Interviewer: How does a small helical binder cover greasy side chains while satisfying the charges and backbone groups around them? That is the problem on this nuclear transport factor 2 family protein from Maritalea.

The target is: MSMRMHQTLLDLERAILAPNNRANTDFLMNMLTSDFLEVGASGTRYTRANIIEHLREKPGFDGPRSIENFFAKQLSEDTWIVNYRIPETSTQRTSIWQKRGGEWKMRFHQGTVEQKNKALSH

The starting binder is: MEDEEREERLFRELRRALERDPEFRRILRPAVREYRRAYGRSSPRAFREFLRDVYVPYQHTLPF

Here is the predicted structure of the unmutated complex.
């Protein structure tokens, strides 16, 4: 069971990172809960509605992004937490997935910039 | 050695994406020109500094 969910959640995270899905409104509406919240790596807060609007207007350069150290743990029957690293942007990522209406959807996402040197102050 | 190889792969893929994506060029091209001016036109150092100072911070401003 947990090995199957580990692979399922990894595939879902890869789908969200995929370039073709970033500007796909139907995909995002189906993958995110209506009360979804992201705290971006810069500290900006995104709701489902403003993520869809933001990525439709500025999908961004979506170069290669890898997932390292993928971790997944069940918190309850309908809730999982995942954590992983994206080395290309030097960020740690945390997501909460909830089962809603028989489908797994992302409820929360947070990016955190890995600290390297205080002299850079970024 | 592995960090240097990763940077070279990212550099090649960034160049390919720049050639395919006019939005990337509009957003980041002034910064690319500045680094080319400072470090030479096609210097690997110029693109390494661009990745550190421009590309990665830009990615941090996007959702996901």

Designer: Every structure and effect on binding here is a computer prediction, not a measurement.

Interviewer: Take the binder mutations L10A, Y55W, V56I and P63L together.

Designer: This mutant ranks lower than the start. Leu10, Tyr55 and Val56 originally touch target Pro64, Phe61 and Thr89, respectively, while Pro63 nestles against target Tyr46, Ile51, His54 and Leu55. The mutant has no reliable placement, so the cause is unclear.

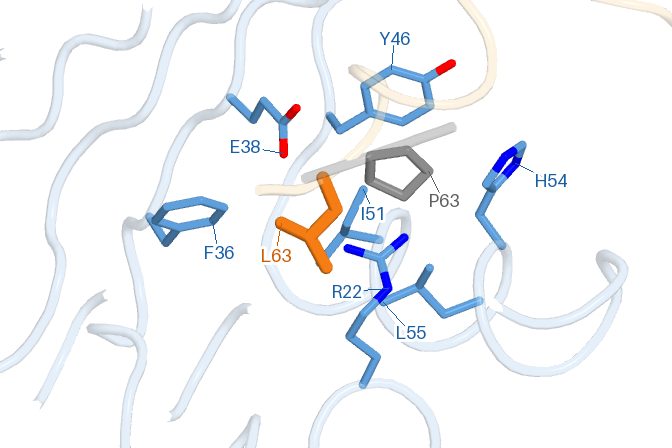
P63L near target Tyr46, Ile51 and His54, with the old side chain gray, the new orange and target residues blue. Throughout, dashed lines are the polar contacts of just the one model drawn; the description keeps to bonds found in a majority of the models.

Interviewer: What about L14A with A38R?

Designer: Predicted affinity rises, making this the parent sequence. Leu14 in the first helix only grazes target Phe61, and neither new residue holds a contact. Elsewhere, binder Arg6 gains a salt bridge to target Glu88, while binder Phe24 and Tyr55 leave target Phe61, suggesting an indirect shift in fit.

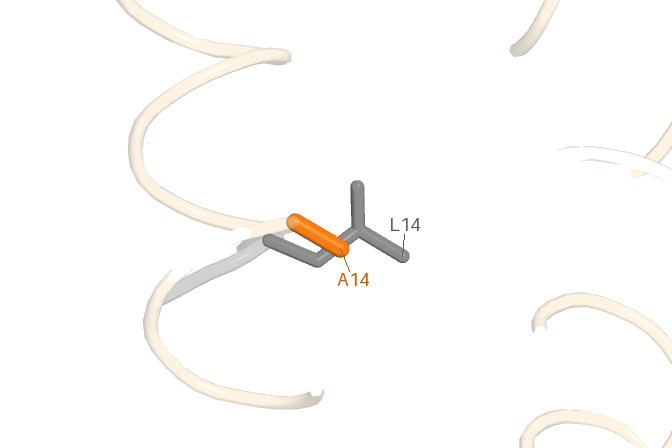
L14A, with the old binder overlaid on the new pose and no target residue close enough to draw.

Interviewer: And Q59L with H60R, in the third helix?

Designer: The pair ranks far lower. Leucine cannot make Gln59's hydrogen bond to target Arg65. Arg60 still touches target Ala41 and Val113 but lacks His60's backbone pairing with target Ser42. Either loss could matter.

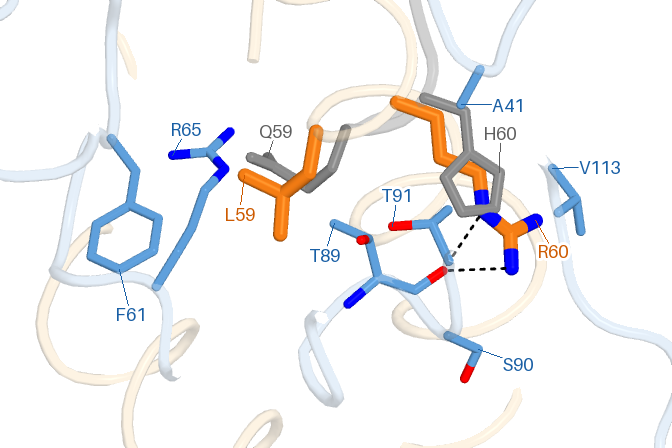
H60R and Q59L near target Ala41, Arg65, Thr89 and Val113.

Interviewer: Suppose we combine D3E, L28Y, A31G and F64M.

Designer: That ranks higher, and all four carry forward. Only position 64, the binder's tip, steadily contacts the target. Methionine keeps phenylalanine's contacts with target Ile16, Ile51, Met106 and His109, loses target Phe36, and adds a backbone hydrogen bond to target Arg22. Its flexibility may suit this pocket, though its contribution isn't isolated.

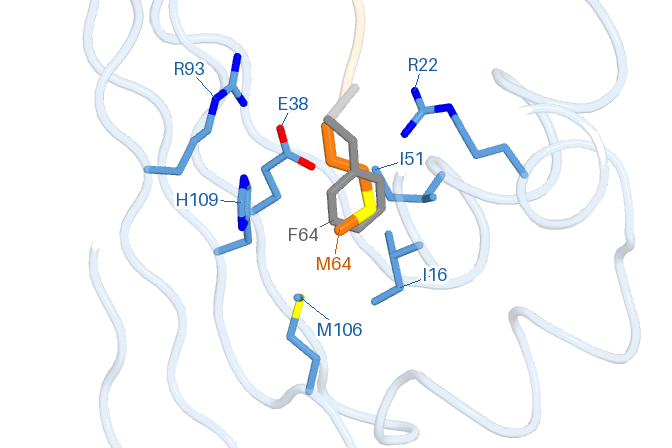
F64M among target Ile16, Arg22, Ile51, Met106 and His109.

Interviewer: How do E7D, P22A, S42T and Q59L fare?

Designer: The ranking is essentially unchanged, and the parent sequence stays. The first three make no lasting contact. Leu59 trades hydrogen bonds to target Gly60 and Arg65 for nonpolar contact with target Thr89. Those bonds therefore seem dispensable here, which casts more suspicion on H60R earlier.

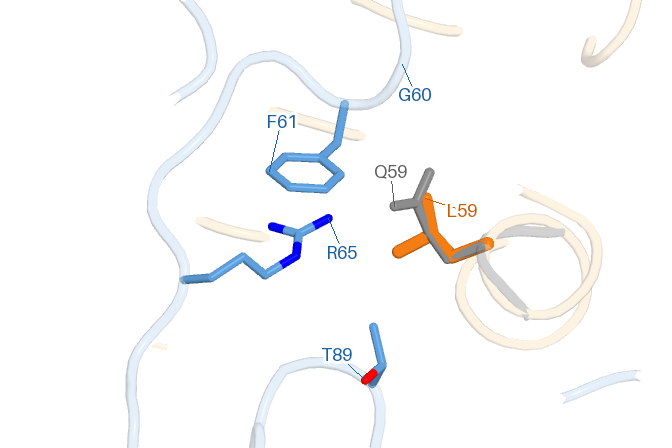
Q59L near target Gly60, Arg65 and Thr89.

Interviewer: What happens with Q59M and L62F?

Designer: Predicted affinity falls sharply, and the binder cannot be placed with confidence. Methionine lacks Gln59's amide, while phenylalanine enlarges a tail residue that rests on target Gly60. Crowding at 62 is plausible but unproven.

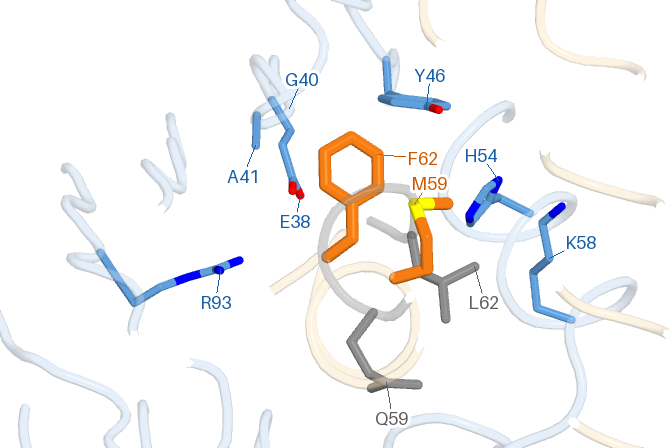
L62F and Q59M, shown with target Tyr46, His54 and Lys58.

Interviewer: Consider D21H with Q59L.

Designer: It ranks much lower. Leu59 again loses glutamine's hydrogen bonds, now just brushing target Phe61. Since an earlier mutant tolerates Q59L, D21H is suspect, but neither residue at that loop position holds the target, so contacts don't explain the drop.

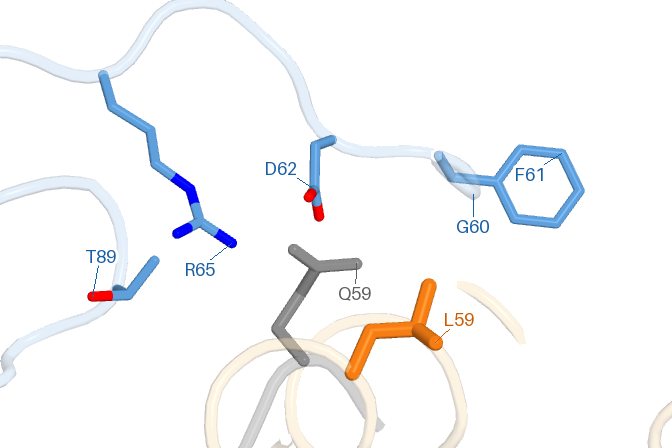
Q59L beside target Gly60, Phe61 and Arg65.

Interviewer: And E13K with M64W?

Designer: There is a large fall in predicted affinity, with no dependable binding geometry. Glu13 sits near negative target Asp62 but forms a salt bridge with target Arg65, which lysine could repel. Tryptophan may also overfill Met64's pocket.

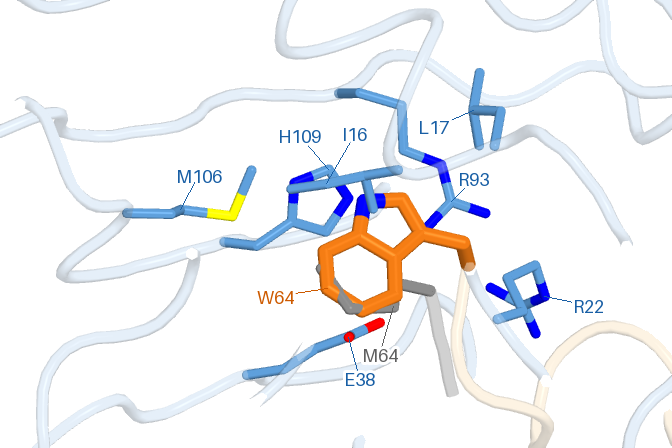
M64W among target Ile16, Arg22, Met106 and His109.

Interviewer: What do E23K and Y58K do?

Designer: They rank far lower, leaving the binder's position uncertain. Both original residues lightly touch target Lys58, so the lysines may bring repelling positive charges together.

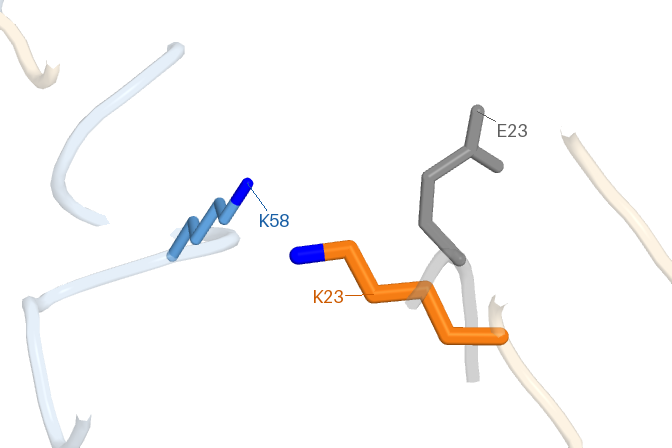
E23K beside target Lys58.

Interviewer: How about P30E with P57A?

Designer: This ranks higher and becomes the parent sequence. Neither position contacts the target steadily, before or after. Both are helical, and replacing proline restores a backbone hydrogen-bond donor, which may steady the fold. Binder Met64 gains contact with target Phe36, while binder Pro63 loses its hydrogen bond to target Arg22.

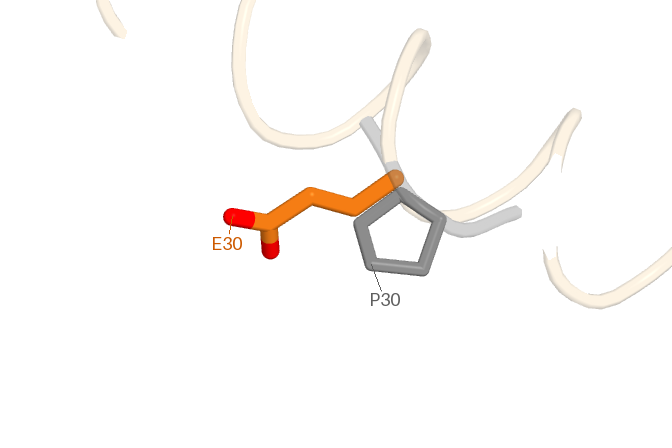
P30E, with the old binder overlaid on the new pose and no target residue within drawing range.

Interviewer: Take R6E and P63F.

Designer: Predicted affinity falls steeply, and no trustworthy arrangement emerges. Arg6 pairs with target Glu68 and Glu88, which glutamate would probably repel. Phenylalanine also replaces the compact, rigid proline lying against target Tyr46, Ile51 and His54. Either could be responsible.

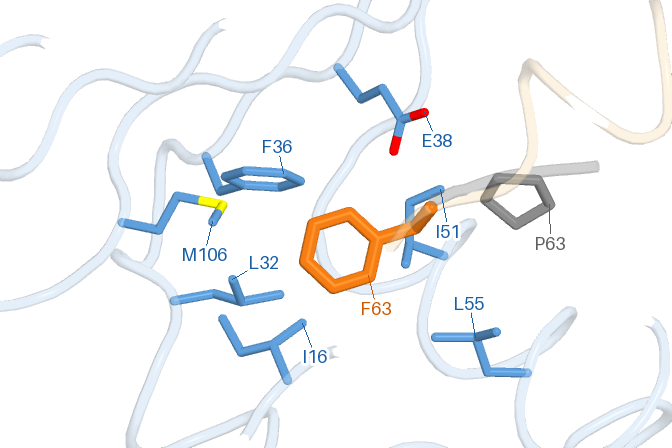
P63F near target Phe36, Ile51 and Leu55.

Interviewer: What of E49R with L62Q?

Designer: The mutant ranks higher, so both are kept. Position 49 has no steady partner either way. Leu62 by now only skims the target, whereas glutamine's amide hydrogen-bonds to target His54. A polar group plausibly suits this edge, though E49R may contribute.

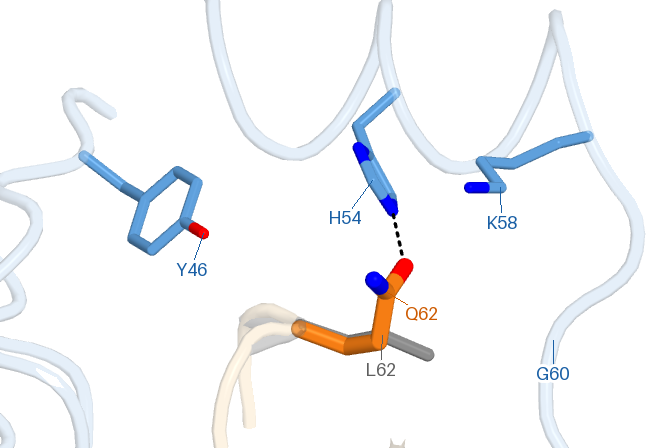
L62Q near target Tyr46, His54 and Lys58.

Interviewer: And E23D with M64I?

Designer: Those rank far below the parent sequence. Asp23 preserves the salt bridge to target Lys58. Ile64 touches target Ile16 and Ile51 but loses methionine's contacts with target Met106 and His109 and the backbone bond to target Arg22. Its shorter, branched shape may fit poorly.

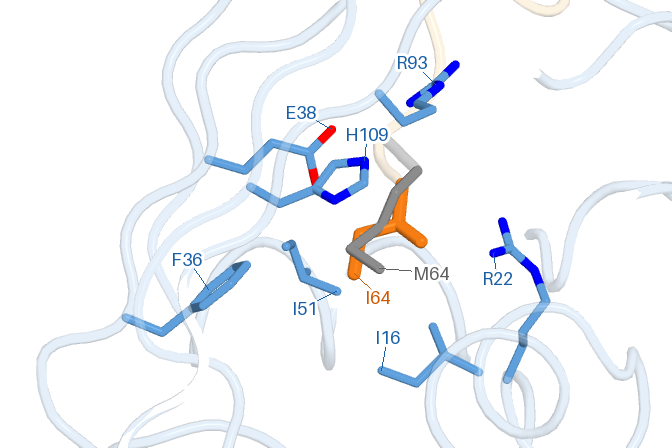
M64I among target Ile16, Arg22, Ile51 and His109.

Interviewer: What does R20T with E23V give?

Designer: A large drop in predicted affinity. These neutral residues give up Arg20's salt bridge to target Asp62 and Glu23's to target Lys58. Binder Arg16 and Arg6 also lose their bridges to target Asp62 and Glu88, respectively, suggesting that the charge network matters.

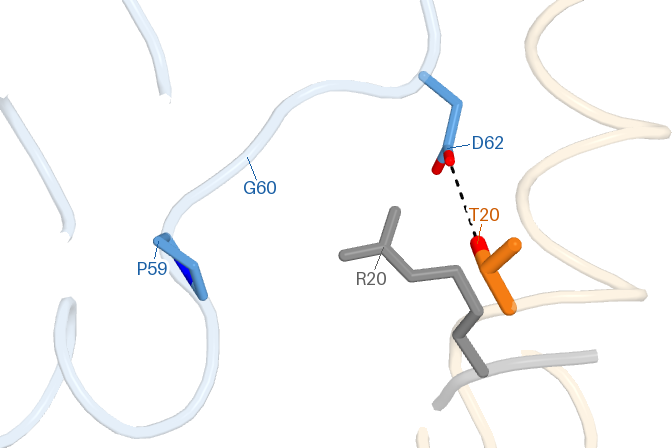
R20T near target Pro59, Gly60 and Asp62.

Interviewer: Consider D21E, E23Y, Y58W and H60Y.

Designer: Together they rank much lower, without a credible docked structure. Asp21 only grazes the target, but binder Glu23 and Tyr58 both bond to target Lys58, and the replacements lack the charge and the hydroxyl, respectively. Tyrosine may also be too large for His60's place by target Thr89 and Val113.

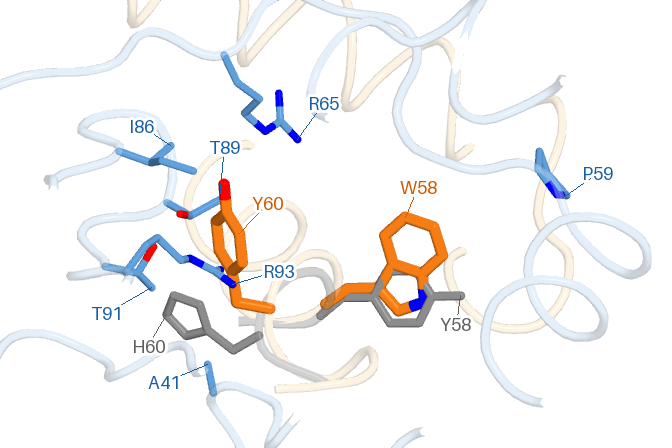
H60Y and Y58W, with the mutant overlaid on the earlier design's pose near target Ala41, Pro59 and Thr89.

Interviewer: And R16H, R20V, H60T and M64I?

Designer: Predicted affinity falls heavily. Both arginines' salt bridges to target Asp62 go, though His16 hydrogen-bonds there. Thr60 still touches target Val113 but lacks His60's bonds to target Ser42 and Thr89. Ile64 retains the backbone bonds this time, yet again misses target Met106. The blame can't be divided.

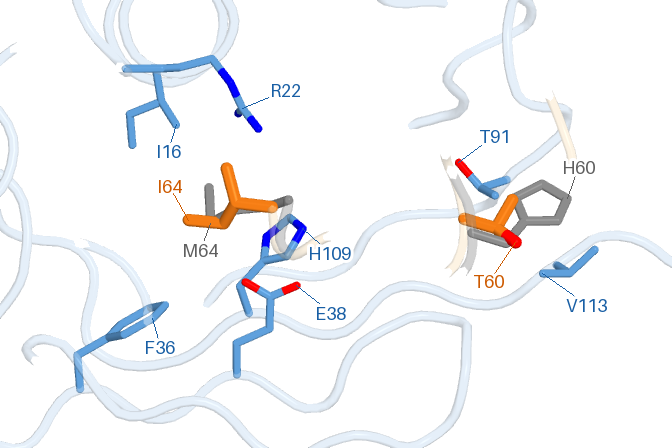
M64I and H60T, shown with target Ile16, Phe36, His109 and Val113.

Interviewer: Which design is best overall?

Designer: The one carrying L14A, A38R, D3E, L28Y, A31G, F64M, P30E, P57A, E49R and L62Q. It ranks far above the start, with a confidently predicted interface.

Its sequence is: MEEEEREERLFREARRALERDPEFRRIYREGVREYRRRYGRSSPRAFRRFLRDVYVAYQHTQPM

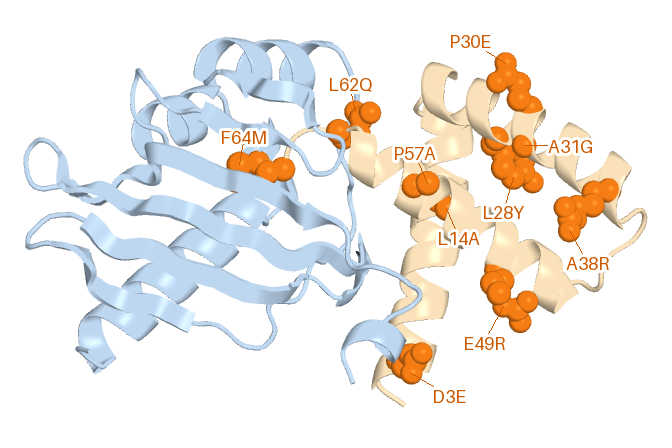
The final complex, with the target pale blue, the binder pale orange and side chains differing from the start as orange spheres.

Interviewer: So what does this target want from a binder?

Designer: The predictions favor a closely fitted tail: histidine at 60 beside target Ser42 and Thr89, polar glutamine at 62 for target His54, compact proline at 63 against target Tyr46, and flexible methionine at 64 reaching target Ile16 and Met106. They also favor matched charges: arginine at 6 for target Glu68 and Glu88, arginines at 16 and 20 for target Asp62, and glutamates at 13 and 23 for target Arg65 and Lys58. Helices free of prolines at 30 and 57 may help.

Because the mutations come in groups, these preferences are inferences. The predictions argue against reversing or removing those charges, replacing His60, enlarging Pro63, or putting tryptophan or isoleucine at 64.